# A nanobody against a Pseudoclavibacter N-acetyltransferase

Let's begin with the surface the nanobody covered: a patch of short helices, loops and a little strand near the C-terminal end of a Pseudoclavibacter N-acetyltransferase. Every structure and outcome you will meet here was computed, not measured.

The target: MDGMSGTVFRQDTESERFVLRDEEGALLSAVDYRVNGPVIALTHVFTPPALRGRGWAAEAMRHTVDHIAQQGDLRVRPSCWYAARWFERHPERASLLVDASAAH

The starting nanobody: EVQLVESGGGQVETGGSLRLSCQASGSTDSINTMAWFRQRPGKEREFVATIRSSSGSTTYGSSVKGRFTISRDNAKSTVYLQMNSLKPEDTAVYYCYAFYGFDASWGQGTQVTVSS

In silico complex, binder last:
Amino acid sequence: MDGMSGTVFRQDTESERFVLRDEEGALLSAVDYRVNGPVIALTHVFTPPALRGRGWAAEAMRHTVDHIAQQGDLRVRPSCWYAARWFERHPERASLLVDASAAH
Amino acid sequence: EVQLVESGGGQVETGGSLRLSCQASGSTDSINTMAWFRQRPGKEREFVATIRSSSGSTTYGSSVKGRFTISRDNAKSTVYLQMNSLKPEDTAVYYCYAFYGFDASWGQGTQVTVSS
């Protein structure tokens, strides 16, 4: 979605969500999360109903995953169906996922 | 949960071929996707190839497309990576990966060394 310039992405740590907005500040999509130890669970992806079907949720997920990778300390658990499907579609990012085989 | 065991690594000359295998066990009916990744010396783990359990559709990383082929057996508990026209830059530890439900599992890795 590189041709969709004019968006602003930020982490809102008080509300525990990553937020994608347009230049006027209107919400495009948000990714809710919870951090427990070394794991960040992505628990819900929301796009306002009028804006659905335009790729905003996928763009918010891409920014979220890029942000987590840049910080480097957390592994991702995609704890909702949208997040899980996003990682299915982007296997190149799978190294960020929690390794279930290492839980022993 | 799913356990993965890779095999088939070894040393080959430039231009040679190897076939890697990954056997899955455990909750294998829940697997959505299996894939191969590799970690080259001094680099982060990178995507090589993926195959979807439901459709059998495949996707490849740009550096291996046309040279590597991912496939699965009829029982879908084993996937393979056929590596042809190998180059020294293919030298890496190759890891099997499975995504199932909300979880990801990795194998222990198998070393591939391509000599010039």
């Amino acid at each position: 979605m590189d041709g969709m310039s004019g968006t602003v992405f930020r982490q809102d740590t008080e509300s525990e969500r990553f937020v994608l907005r347009d230049e006027e500040g209107a919400l495009l999509s948000a990714v809710d999360y919870r951090v427990n130890g070394p794991v960040i669970a992505l628990t819900h992806v929301f796009t306002p109903p009028a804006l659905r079907g335009r790729g905003w949720a996928a763009e918010a997920m891409r920014h979220t995953v890029d942000h987590i990778a840049q910080q480097g300390d957390l592994r991702v658990r995609p704890s909702c169906w949208y997040a899980a499907r996003w990682f299915e579609r982007h296997p190149e990012r799978a190294s960020l996922l929690v390794d279930a085989s290492a839980a022993h | 949960e799913v356990q993965l065991v890779e095999s088939g690594g070894g040393q080959v000359e430039t231009g040679g071929s190897l076939r890697l295998s990954c056997q899955a066990s455990g909750s294998t009916d829940s697997i959505n996707t299996m894939a191969w990744f590799r970690q080259r010396p001094g680099k982060e783990r990178e995507f090589v190839a993926t195959i979807r359990s439901s459709s059998g559709s495949t996707t490849y990383g740009s550096s291996v497309k046309g040279r590597f082929t991912i496939s699965r057996d009829n029982a879908k508990s084993t996937v393979y990576l056929q590596m042809n026209s190998l180059k020294p830059e293919d030298t890496a530890v190759y890891y099997c990966y499975a995504f199932y439900g909300f979880d990801a599992s990795w194998g222990q890795g198998t070393q591939v060394t391509v000599s010039s």

Numbering ran sequentially along each chain, without an antibody scheme. The binder's CDR loops and framework both met the target, and each mutant was built on the best design so far, the incumbent.

## 1. N32D+F99I

The binder's Asn32, in CDR1, rested against the target's Glu88, while Phe99, in CDR3, touched Pro78, Ala84, Glu88 and Leu97. This mutant was predicted to bind far more loosely. No reliable pose emerged. Aspartate may have repelled Glu88, or isoleucine may have fitted the ring's space poorly.

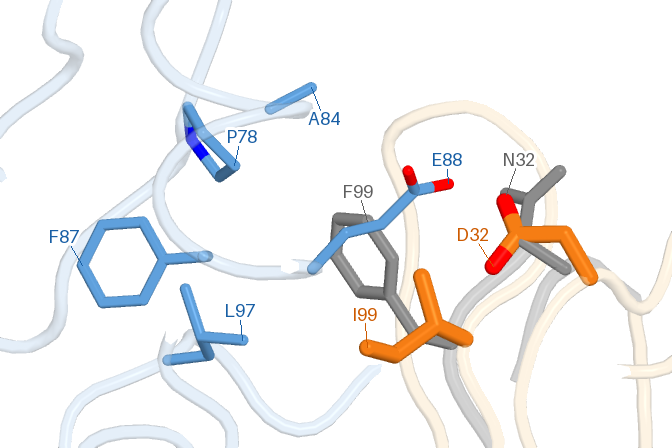
N32D+F99I laid onto the earlier pose near Pro78, Ala84, Glu88 and Leu97, with old side chains gray, new ones orange and target residues blue. Here and below, any dashes link polar atoms that lie close in one sampled model; only those that persist from model to model count as bonds in the text.

## 2. T33G+F102S

Thr33, in CDR1, grazed the target's Glu88, and Phe102, in CDR3, lay against Cys80 and Ala84. Predicted affinity came out far behind the incumbent's. The complex never settled, plausibly because both mutations removed side-chain bulk, including a whole hydrophobic ring.

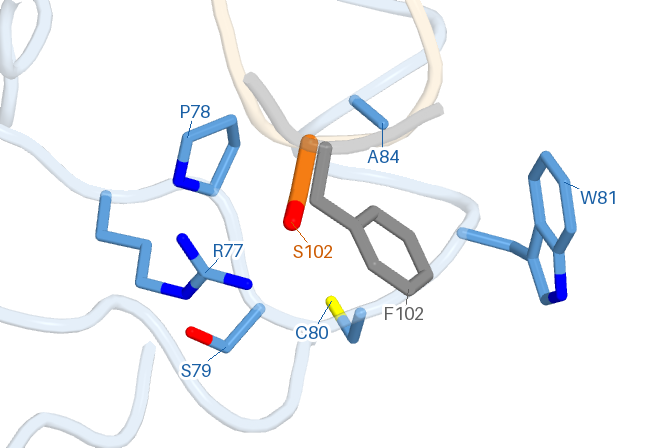
F102S laid onto the earlier pose, beside the target's Cys80, Trp81 and Ala84.

## 3. F99Y+G101E

Here Phe99, with its largely nonpolar partners, changed along with CDR3's Gly101, which only brushed the target's Ala84. The pair yielded a far looser binder in the model, with no dependable placement. Burying a hydroxyl could have been costly, as could replacing a flexible glycine with an acid.

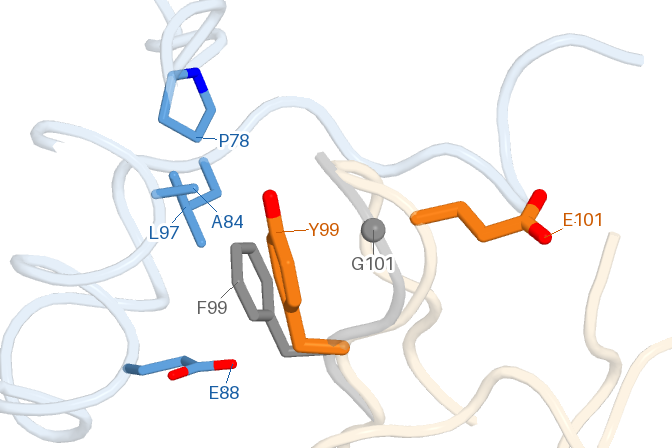
F99Y+G101E laid onto the earlier pose, near the target's Pro78, Ala84, Glu88 and Leu97.

## 4. R52S+F99Y

Arg52, in CDR2, formed a salt bridge with the target's Glu88 but also sat near the like-charged Arg85. Phe99, against Pro78 and Leu97, again became tyrosine. This mutant was dropped, its predicted binding far worse and its pose uncertain. Tyrosine was the common suspect with the previous mutant, though losing the salt bridge may have contributed.

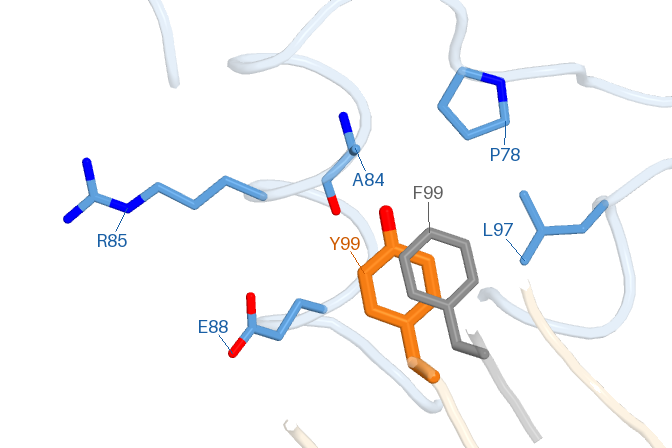
F99Y with the target's Pro78, Ala84, Arg85, Glu88 and Leu97.

## 5. F99L

Now Phe99 changed alone, amid the target's Pro78, Ala84, Glu88 and Leu97. By prediction, leucine left the binder holding far less tightly, with no trustworthy pose. So being hydrophobic was apparently not enough: the site seemed to need a flat, unsubstituted ring, which would fit the isoleucine and tyrosine results too.

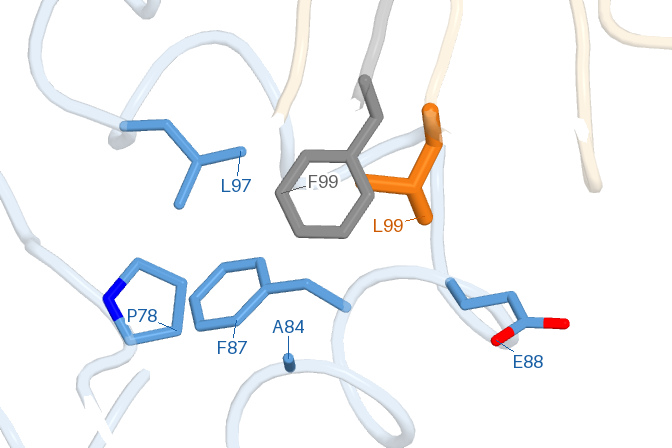
F99L among the target's Pro78, Ala84, Phe87, Glu88 and Leu97.

## 6. Y100F+F102Y

The binder's Tyr100, in CDR3, skimmed the target's Ala100, while Phe102 covered Cys80 and Ala84. With a hydroxyl effectively moved between them, the mutant was expected to bind far more loosely. It found no clear position. Perhaps the hydroxyl suited that nonpolar patch poorly, or was missed at position 100.

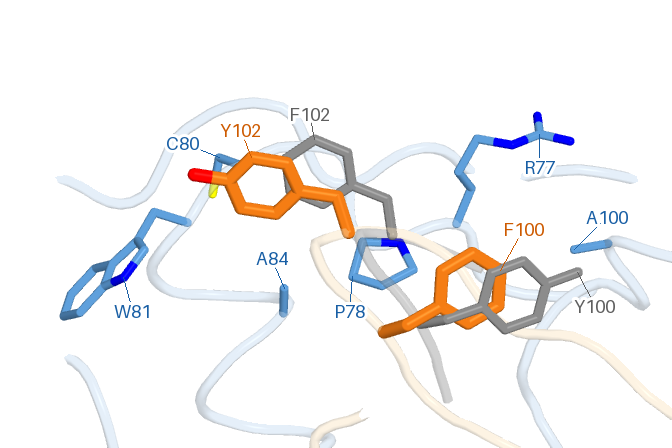
Y100F+F102Y near the target's Cys80, Trp81, Ala84 and Ala100.

## 7. Y97R+G101L

Tyr97, at the base of CDR3, leaned on the target's Ala94, and Gly101 was just within reach of Ala84. Computed affinity fell far behind, and the docking was unresolved. Arginine probably made a poor cover for a methyl group, while leucine may have strained the loop.

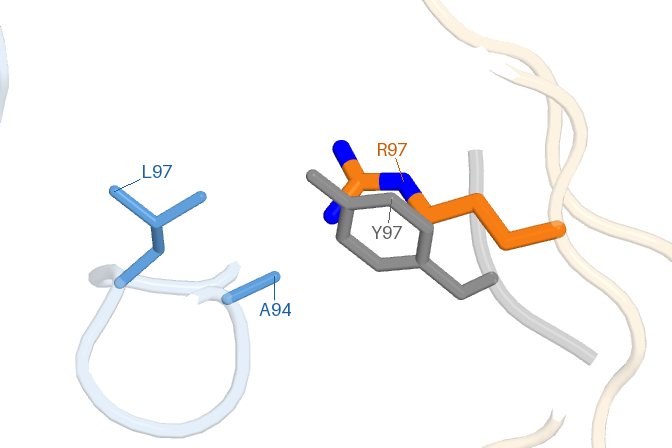
Y97R beside the target's Ala94 and Leu97.

## 8. N32S

Asn32, you will recall, rested on the target's Glu88. Serine there yielded a tighter predicted binder, which became the incumbent. Ser32 kept the packing and added a hydrogen bond to Glu88. Its short side chain probably placed a donor where asparagine could not, and where aspartate had none to offer.

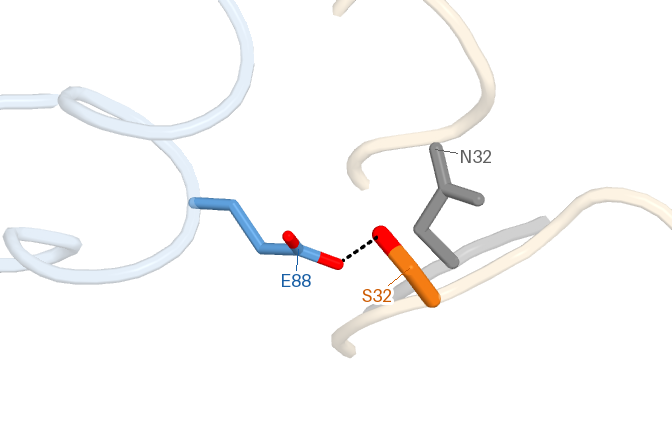
N32S beside the target's Glu88.

## 9. R52T+G101M

In the new incumbent, Arg52 no longer bridged to the target's Glu88 and merely grazed Arg89, while Gly101 still brushed Ala84. The mutant was set aside, with worse predicted binding. Thr52 held no steady contact, and Met101 hardly reached Ala84. Such faint contacts did not explain the loss.

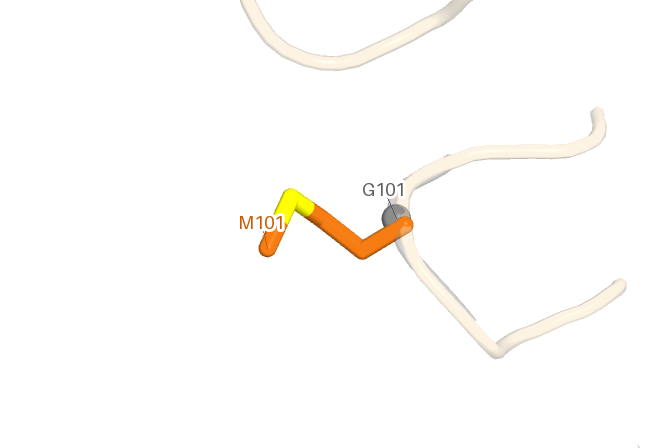
G101M, with no target residue close enough to be drawn.

## 10. T33A+G101N

Thr33 and Gly101 lay at the fringes of the target's Glu88 and Ala84, respectively. The model had this mutant binding far less tightly, without a credible pose. The old contacts offered little explanation, so either residue may have mattered for loop shape.

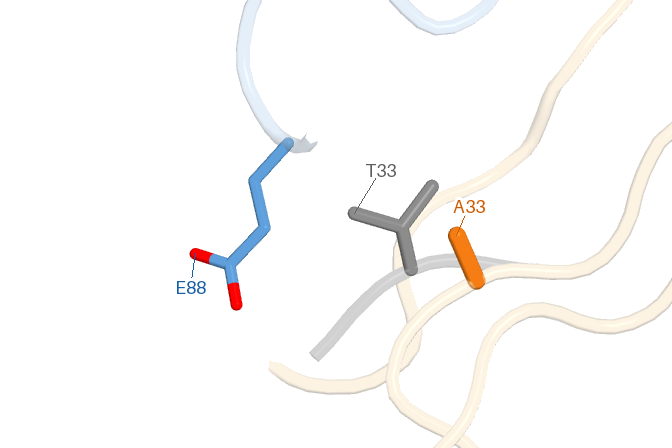
T33A near the target's Glu88.

## 11. F99L+A104V

Phe99, in its site between the target's Pro78 and Leu97, changed together with CDR3's Ala104, which touched Leu97 and made a backbone-to-backbone hydrogen bond with Ala100. Predicted binding was far looser, and no stable arrangement appeared. F99L had already done that alone in the starting design, so we learned little about valine.

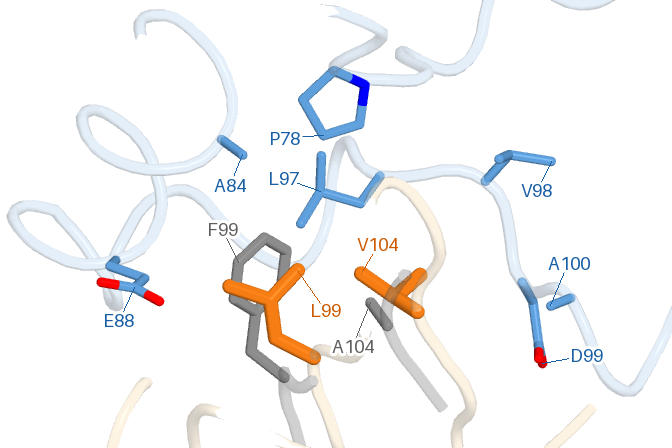
F99L+A104V near the target's Pro78, Ala84, Glu88, Leu97 and Ala100.

## 12. Y97A+S105T

Tyr97 covered the target's Ala94, while Ser105, in CDR3, lightly met Asp99, Ala100 and Ser101. Modelled affinity came out far behind, with the pose in doubt. Removing the ring may have left Ala94 uncovered, though the branched threonine could also have interfered.

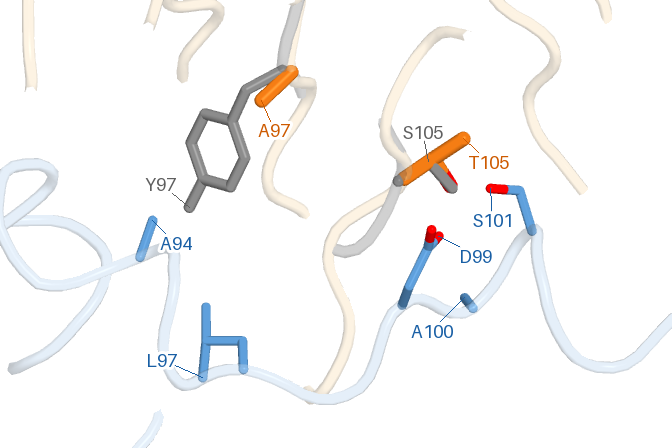
Y97A+S105T laid onto the earlier pose, near the target's Ala94, Leu97, Asp99, Ala100 and Ser101.

## 13. S32N+A104L

Ser32 was hydrogen-bonded to the target's Glu88, and Ala104 sat against Leu97 while pairing with Ala100's backbone. These mutations yielded a far looser predicted binder that could not be placed reliably. Asparagine undid the earlier gain, and leucine may have been too bulky to let the backbones meet.

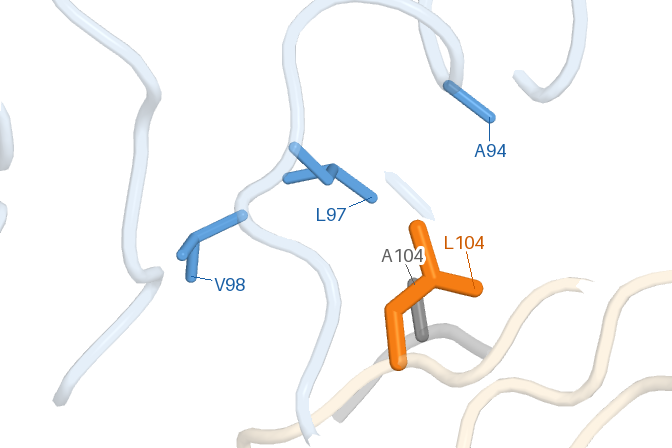
A104L beside the target's Ala94, Leu97 and Val98.

## 14. T50S+D103N

Thr50, in CDR2, touched the target's Pro91. Asp103, in CDR3, rested on Ala100, no longer forming its original salt bridge with Arg77. This mutant was a keeper, predicted to bind better, and it became the incumbent. Ser50 and Asn103 retained those contacts, and the binder's Phe99 gained one with the target's Phe87. Trimming a methyl or removing an unpaired charge may have allowed closer seating, but neither was tested alone.

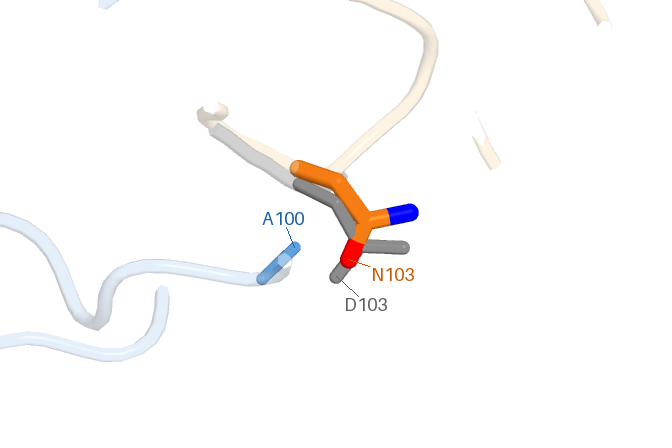
D103N beside the target's Ala100.

## 15. G101K+N103I

Gly101 still just met the target's Ala84, and Asn103 lay against Ala100. The prediction left this mutant binding far less tightly. Lys101 had no lasting contact, and Ile103 only grazed Ala100. Elsewhere, the binder's Phe99 lost Phe87 and its framework Trp106 lost Ser95, suggesting that CDR3 and its neighbor had shifted.

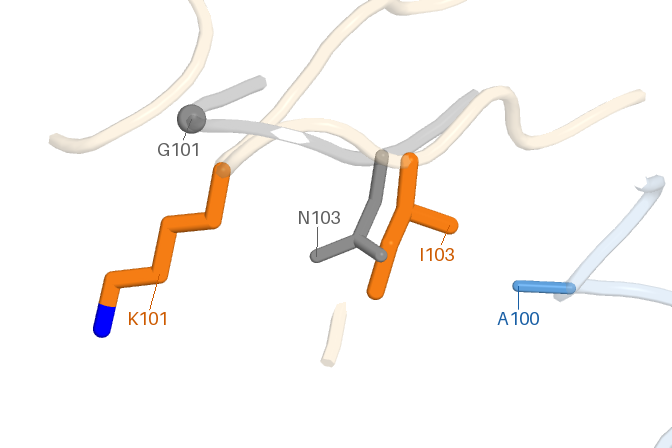
G101K+N103I near the target's Ala100.

## 16. F102W+S105G

By now Phe102 spanned the target's Ser79, Cys80, Trp81 and Ala84, while Ser105 skimmed Asp99, Ala100 and Ser101. The mutant was predicted to bind more tightly and took over as incumbent. Trp102 kept the same partners, and Gly105 only brushed Ser101. The broader indole may have covered the patch better than phenylalanine, tyrosine or serine could, or glycine may have relaxed the loop.

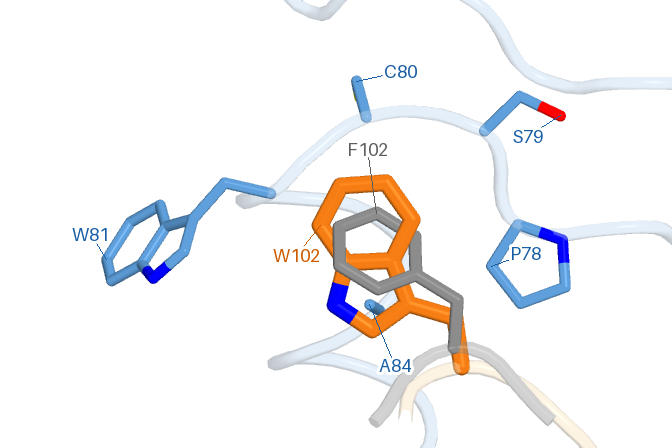
F102W against the target's Pro78, Ser79, Cys80, Trp81 and Ala84.

## What this target wanted

That last incumbent was the best overall, carrying N32S+T50S+F102W+D103N+S105G. It was predicted to bind far better than the start, with a confidently modelled interface.

The final sequence: EVQLVESGGGQVETGGSLRLSCQASGSTDSISTMAWFRQRPGKEREFVASIRSSSGSTTYGSSVKGRFTISRDNAKSTVYLQMNSLKPEDTAVYYCYAFYGWNAGWGQGTQVTVSS

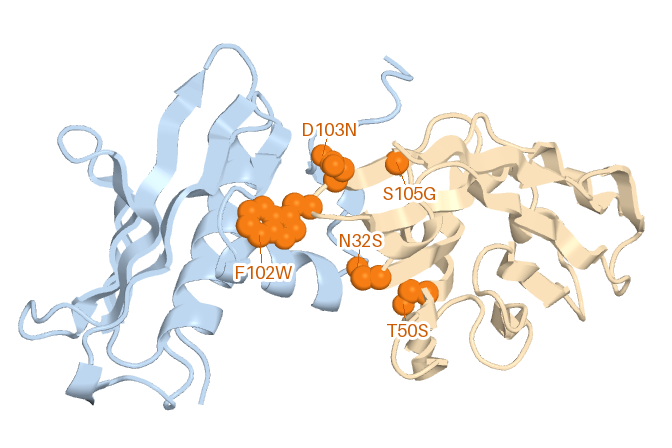
The final complex, with the target pale blue, the binder pale orange and side chains that differ from the start as orange spheres.

So what should you take home? The predictions favored aromatic rings in CDR3: phenylalanine at 99 against the target's Pro78, Ala84, Phe87, Glu88 and Leu97, tryptophan at 102 over Ser79, Cys80, Trp81 and Ala84, and tyrosine at 97 on Ala94. The target's Glu88 suited small hydroxyl residues, with the binder's Ser32 hydrogen-bonding to it and Thr33 reaching its backbone.

Around that core, the binder's Phe37, Phe47 and Trp106 covered the target's Pro91, Glu92, Ala94 and Asp99, although these framework residues were never varied. Ala104 and Trp106 added backbone hydrogen bonds to the target's Ala100 and Ser101. Small or neutral residues were preferred at binder positions 50, 103 and 105, with the credit shared within each pair of mutations.

The predictions argued most directly against leucine at 99. They also discouraged other replacements there, an acid at 32, serine or tyrosine at 102, loss of the ring at 97, bulk at 104 and any side chain tried at 101, though all of those came with a second mutation.